Biochemist: The target is a DUF4097 family beta strand repeat-containing protein from Actinomycetes.

Target sequence: KLDETGSARLTLLAGDITVGRLGGPAEITTHKGDLRIAEAVTGTVALRTEQGDITVTAAHGVRASLDAGTGHGRIHNALKNADGAAGLTIHATTAQGDITARSL

Starting minibinder: NNDSGGTLVITLEVPYIDKDDKDKKEKSITLTFIIPLDEPSYTYKEPIILPNGEKVPVSIEVELDPHN

The predicted pose of the binder on its target:
């Protein structure tokens, strides 16, 4: 049994990180800057920044769950979840900033 | 030849201050990493040297983990 995609780990101290299509588990961290995932498909995706916004878009037809936390900011969960087990788990944390999750 | 995984595209937008610019306006550079998902791994762990001479640590590790 093989995973279709492997894992990714990304770390930047300052600056924005944008990932296009993410097809597996990932850990993505910046200290100062925004994190954006344009299309997440499956696996556990952990996103962390201290100062900045986090935006994650689940691919079309993907069931996703969001576990998000911000110290100072808003969390906007706009995932189009149908019933059923999530194939994509999003953990998003920022100290100062907003977190948005949405579906294509 | 089999191309089964597509690519992972990572874009970094890294800000800096150009110290030769009298206005001290914030500038940025954009770095794009295109990582093929049909290879066993990809690692990038060198600092990015900005046009102003500053070094920004970057760590990118991508690993294709065969489905067990």
């Amino acid at each position: 049994k093989l995973d279709e995609t492997g894992s990714a780990r990304l770390t930047l101290l300052a600056g924005d990180i944008t990932v296009g299509r993410l097809g597996g588990p990932a850990e993505i961290t910046t200290h100062k800057g925004d994190l954006r995932i344009a299309e997440a498909v499956t696996g556990t995706v952990a996103l962390r920044t201290e100062q900045g916004d986090i935006t994650v878009t689940a691919a079309h037809g993907v069931r996703a769950s969001l576990d998000a936390g911000t110290g100072h900011g808003r969390i906007h969960n706009a995932l189009k979840n149908a019933d059923g087990a999530a194939g994509l788990t999003i953990h998003a944390t920022t100290a100062q900033g907003d977190i948005t999750a949405r579906s294509l | 030849n089999n191309d089964s995984g597509g690519t992972l595209v990572i874009t970094l937008e890294v800000p800096y201050i150009d110290k030769d610019d009298k206005d001290k306006k914030e500038k940025s550079i954009t770095l794009t990493f295109i990582i093929p998902l049909d290879e066993p791994s990809y690692t990038y762990k060198e600092p990015i040297i900005l046009p102003n001479g500053e070094k920004v640590p970057v760590s990118i590790e991508v690993e294709l983990d065969p489905h067990n």

Structural biologist: All structures and binding effects here are computed, not measured, and may be mistaken.

Biochemist: Is predicted binding diminished by changing binder Asn68 to Trp?

Structural biologist: No, it is about the same. With either residue in this loop, the binder has no reliable placement on the target. The starting design remains the parent.

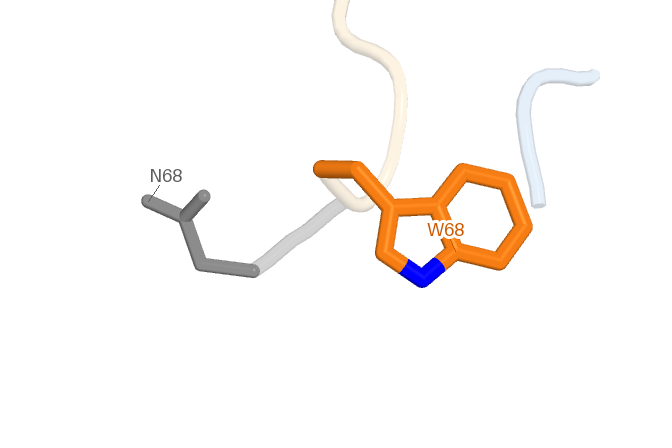
Asn68 to Trp, old binder overlaid on the new pose, with the old side chain gray, the new orange, and target residues, elsewhere blue, too distant to draw. Here and below, any dashes link polar atoms that lie close in one sampled model; some don't hold up in repeat predictions, and the text doesn't count them.

Biochemist: Gain, loss or no change from Val58 to Leu, Glu63 to Val and Asp65 to Pro?

Structural biologist: A large predicted gain, making this the parent. The binder now docks convincingly. In its sixth strand, Leu58 rests against target Leu12 and Val63 forms a backbone hydrogen bond with target Ser7, while loop residue Pro65 meets target Glu4 and Gly6. Better hydrophobic packing and less negative charge near target Glu4 may both help, but no substitution can be credited alone.

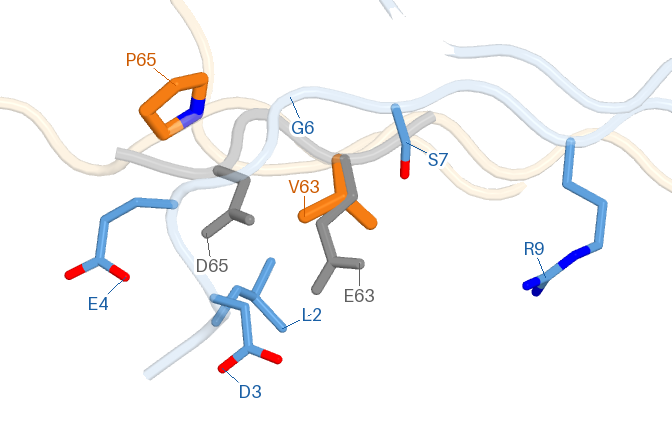
Glu63 to Val and Asp65 to Pro, with target Glu4, Gly6, Ser7 and Arg9.

Biochemist: If Glu13 to Lys goes in, is the complex more or less stable?

Structural biologist: More stable, as modelled, so the parent takes it. Both residues bond through the backbone to target Asp16, but glutamate puts a negative charge beside that aspartate. Lysine probably relieves the repulsion, though binder Val62 loses its packing against target Ala8.

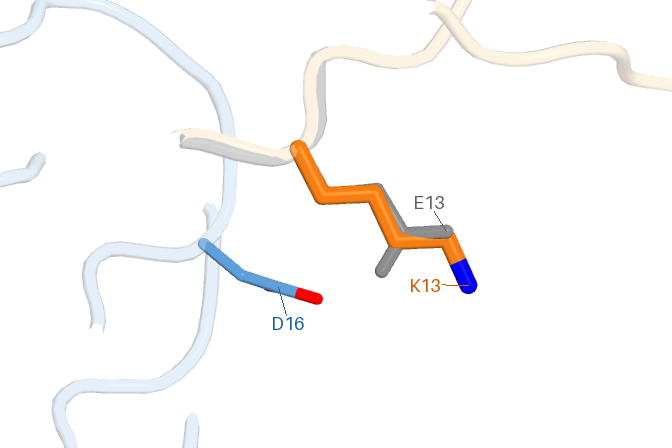
Glu13 to Lys, beside target Asp16.

Biochemist: Does the variant with Ile10 to Leu, Lys13 to Ile and Glu61 to Asp bind more tightly than the parent?

Structural biologist: No; predicted binding is far weaker, with no dependable docking. In the parent, Ile10 sits against target Leu10, while Lys13 and Glu61 pair with the backbone of target Asp16 and Arg9. Aspartate suits strands poorly and might loosen that pairing, but the effects are inseparable.

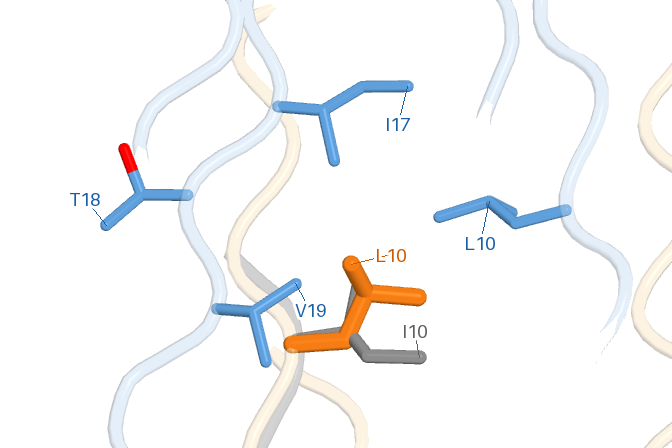
Ile10 to Leu, with target Leu10, Ile17 and Val19.

Biochemist: Predict the consequence of Leu58 to Ser for target engagement.

Structural biologist: Probably weaker engagement. Leucine nestles against target Leu12, whereas serine only grazes target Thr11 and Leu12. Binder Ile60 also loses its packing with target Leu10. A small polar residue seems to leave this hydrophobic patch underfilled, despite new contacts from binder Val14 and Val62.

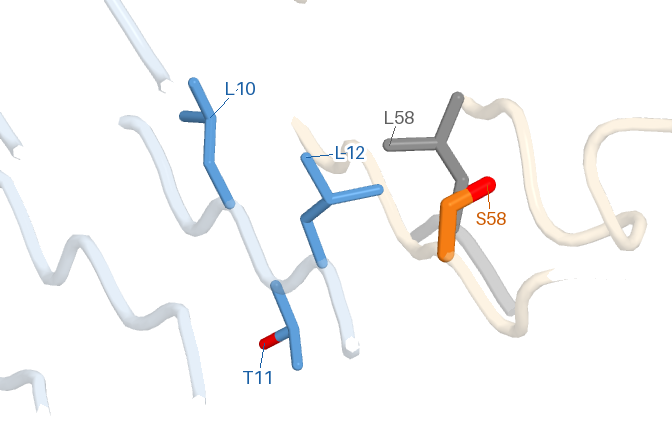
Leu58 to Ser, with target Leu10, Thr11 and Leu12.

Biochemist: Is binding diminished with Thr7 to Gln, Thr11 to Asn and Val62 to Leu?

Structural biologist: No, it is predicted to hold level, and the parent stays. Position 7 still brushes target Arg21, and position 11 keeps its backbone bond to target Thr18. Leu62 sits more snugly against target Ala8 than valine does, without evident benefit.

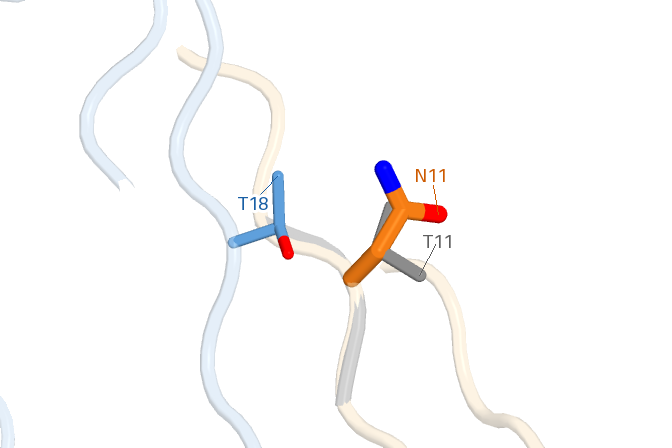
Thr11 to Asn, beside target Thr18.

Biochemist: Gain, loss or no change from Val9 to Phe, Leu12 to Phe and Glu61 to Pro?

Structural biologist: A large predicted loss, leaving the placement uncertain. The parent's Val9 and Glu61 bond to the backbone of target Gly20 and Arg9, and its Leu12 lies against target Leu12 and Ile17. Proline lacks the amide hydrogen used in strand pairing, and either phenylalanine could crowd its neighbours.

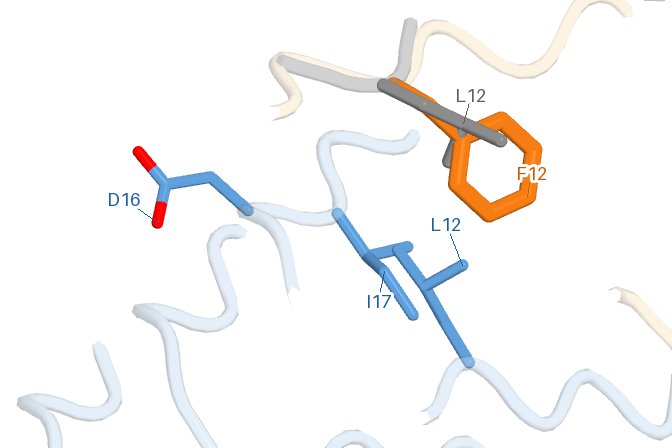
Binder Leu12 to Phe, with target Leu12, Asp16 and Ile17.

Biochemist: With Thr11 to Glu, Leu12 to Ile and His67 to Ser, is the complex more or less stable?

Structural biologist: Less stable, by prediction. Glu11 retains the backbone bond to target Thr18, but Ile12 keeps only target Leu12, losing Ile17, and Ser67 gives up histidine's contact with target Asp3. Either loss could contribute.

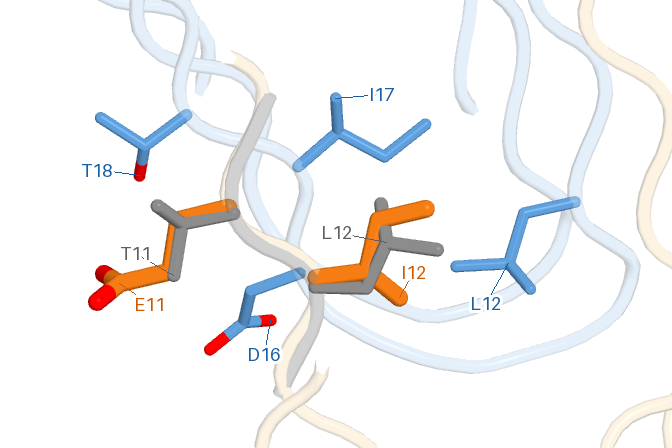
Binder Leu12 to Ile and Thr11 to Glu, with target Leu12, Ile17 and Thr18.

Biochemist: Does combining Leu12 to Ile, Val56 to Ile and Leu58 to Val give tighter binding than the parent?

Structural biologist: No; computed binding is weaker. Ile12 again misses target Ile17. Ile56 merely skims target Leu12, Leu13 and Ala14, where valine sits firmly against Leu13, while Val58 still meets target Leu12. The recurrence suggests leucine's shape fits binder position 12 better, though that substitution is never isolated.

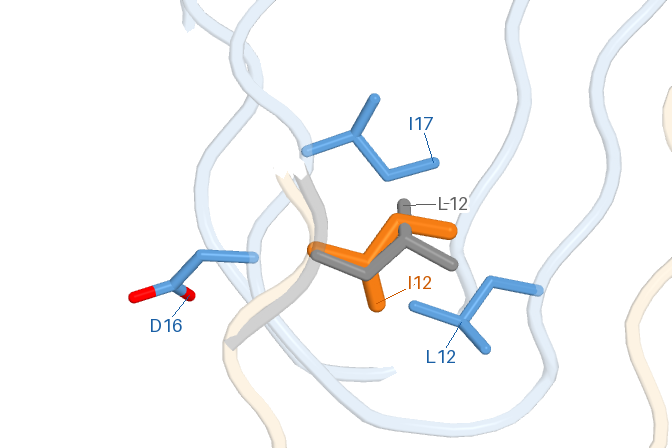
Binder Leu12 to Ile, with target Leu12, Asp16 and Ile17.

Biochemist: What do you predict for engagement with Ile10 to Trp?

Structural biologist: Probably far weaker engagement. Isoleucine contacts target Leu10; tryptophan also reaches target Ala8, Ile17, Val19 and Ile28, and other binder residues gain packing too. These contacts don't explain the result, though the bulky ring might strain the paired strands.

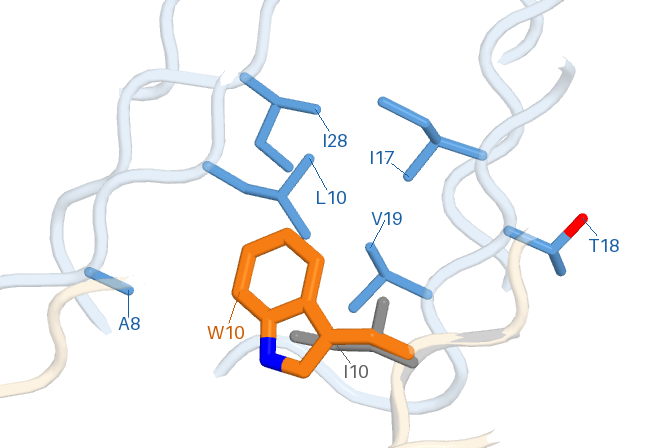
Ile10 to Trp, with target Ala8, Leu10, Ile17, Val19 and Ile28.

Biochemist: Is binding diminished with Asp3 to Gln, Leu12 to Lys and Ile60 to Val?

Structural biologist: Yes, greatly, in the prediction, and no credible complex forms. In the parent, Asp3 makes a salt bridge with target Arg21, Leu12 covers target Leu12 and Ile17, and Ile60 meets target Leu10. Burying lysine's charge among hydrophobic side chains is a plausible cause, though not the only one.

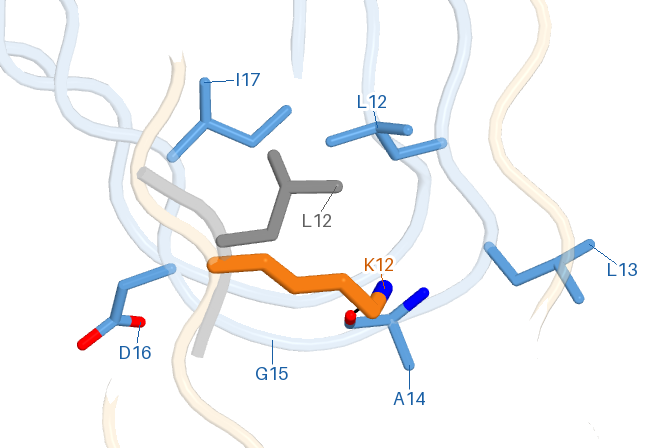
Binder Leu12 to Lys, with target Leu12 through Ile17.

Biochemist: Gain, loss or no change from Asp3 to Leu?

Structural biologist: Essentially no predicted change, so the parent stands. Leucine makes no lasting target contact, suggesting the salt bridge to target Arg21 is dispensable.

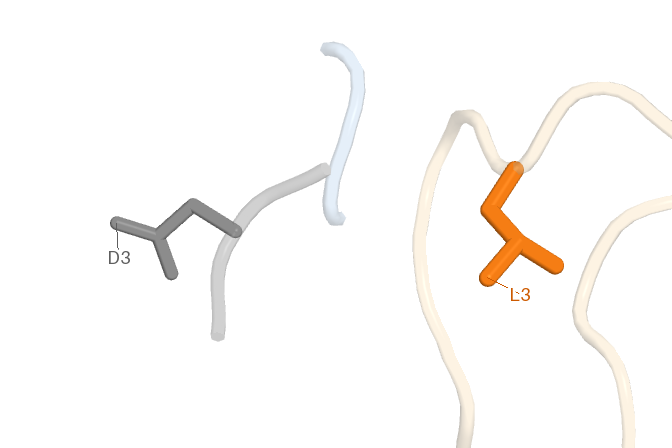
Asp3 to Leu, old binder overlaid on the new pose, with no target residue near enough to draw.

Biochemist: With Asp3 to Leu, Val14 to Pro and Ser59 to Lys, is the complex more or less stable?

Structural biologist: Far less stable, as computed, without a trustworthy pose. The parent's Val14 lightly contacts target Leu12, Ala14 and Gly15, and Ser59 pairs with the backbone of target Thr11. Since Asp3 to Leu alone is neutral, suspicion falls on proline disrupting the first strand, lysine disturbing the sixth, or both.

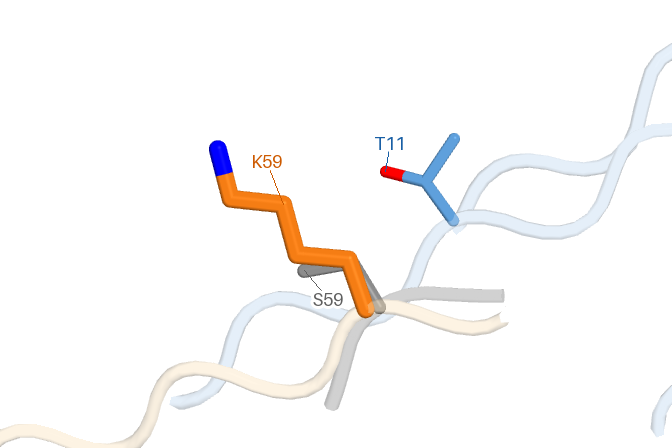
Ser59 to Lys, beside target Thr11.

Biochemist: Does the Ile48 to Ser variant bind more tightly than the parent?

Structural biologist: No; binding is expected to be far weaker. Ile48, in the fourth strand, only brushes target Leu12, and serine makes no steady contact. Binder Val56 also loses its packing against target Leu13, and Pro57 its backbone bond there, so Ile48 probably braces that segment.

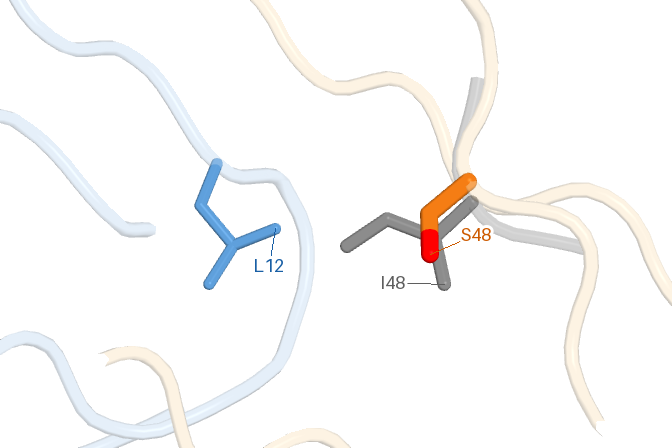
Ile48 to Ser, with target Leu12.

Biochemist: Predict the consequence of Gly6 to Tyr.

Structural biologist: Probably far weaker engagement, and docking becomes unreliable. Binder Gly6 has no persistent target contact, so contacts offer no explanation. The loop may need glycine's small size or backbone freedom.

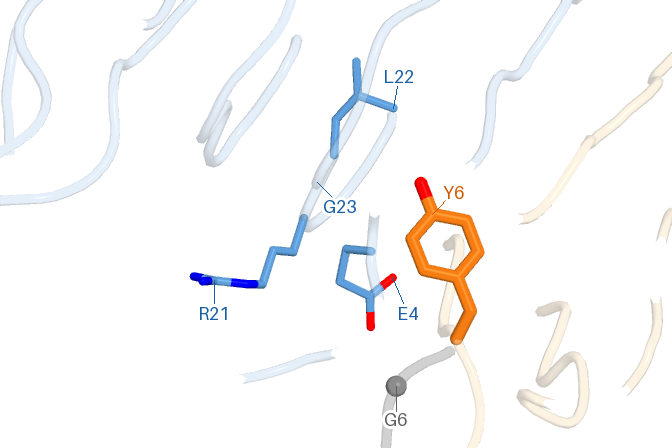
Gly6 to Tyr, overlaid on the parent's pose, with target Glu4, Arg21, Leu22 and Gly23.

Biochemist: Is binding diminished in the Pro65 to Tyr variant?

Structural biologist: No, predicted binding is about equal, and the parent is kept. Proline here leans on target Thr5, while tyrosine grazes target Glu4 and Gly6, and binder Val62 regains target Ala8. This loop position apparently doesn't require proline.

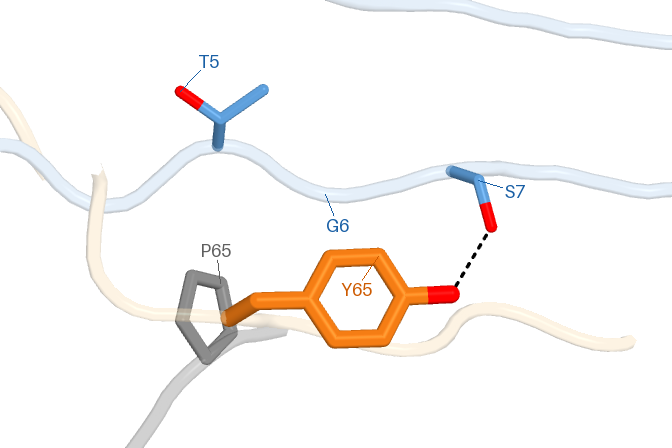
Pro65 to Tyr, with target Thr5, Gly6 and Ser7.

Biochemist: Gain, loss or no change from Leu64 to Asn?

Structural biologist: A predicted gain, which is carried forward. Both residues only skim target Gly6, but binder Val62 now settles against target Ala8. That contact also appears in neutral and weaker variants, so it cannot fully explain the gain. A polar residue may simply suit this loop.

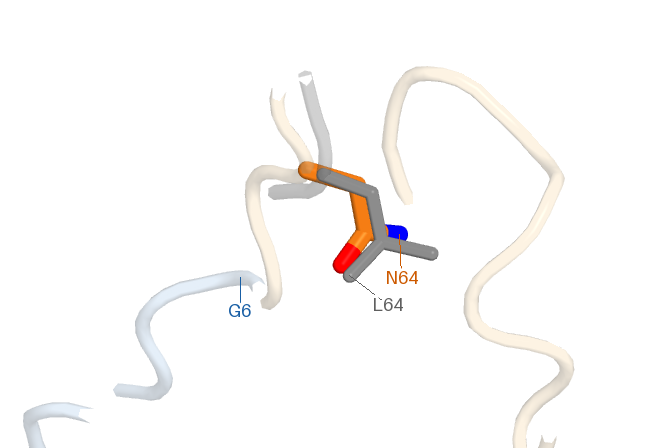
Leu64 to Asn, beside target Gly6.

Biochemist: Which design comes out best overall?

Structural biologist: The one carrying Glu13 to Lys, Val58 to Leu, Glu63 to Val, Leu64 to Asn and Asp65 to Pro. It has a confidently modelled interface and is predicted to bind far better than the start.

Final sequence: NNDSGGTLVITLKVPYIDKDDKDKKEKSITLTFIIPLDEPSYTYKEPIILPNGEKVPLSIEVVNPPHN

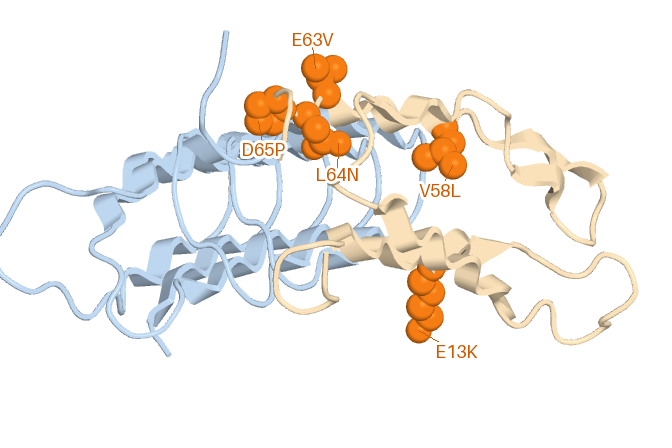
The final complex, target pale blue and binder pale orange, with side chains differing from the start as orange spheres.

Biochemist: What does this target want from a binder?

Structural biologist: The predictions favor two strands pairing with its backbone. Binder Val9, Thr11 and Lys13 bond to target Gly20, Thr18 and Asp16. Binder Ser59, Glu61 and Val63 bond to target Thr11, Arg9 and Ser7, with loop residue Pro57 extending the pairing to target Leu13.

They also favor medium-sized aliphatic side chains: binder Ile10 and Ile60 against target Leu10, binder Leu12 against target Leu12 and Ile17, and binder Val56, Leu58 and Val62 against target Leu13, Leu12 and Ala8 respectively, apparently supported by binder Ile48. Charges should complement the target, with lysine near its Asp16 and binder Glu61 forming a salt bridge to its Arg9. In the binder's loops, Gly6 and Asn64 are preferred.

They disfavor glutamate at binder position 13, tryptophan at 10, tyrosine at 6 and serine at 48 or 58. Less certainly, because the evidence comes from combined substitutions, they argue against replacing binder Leu12 or putting proline within either pairing strand.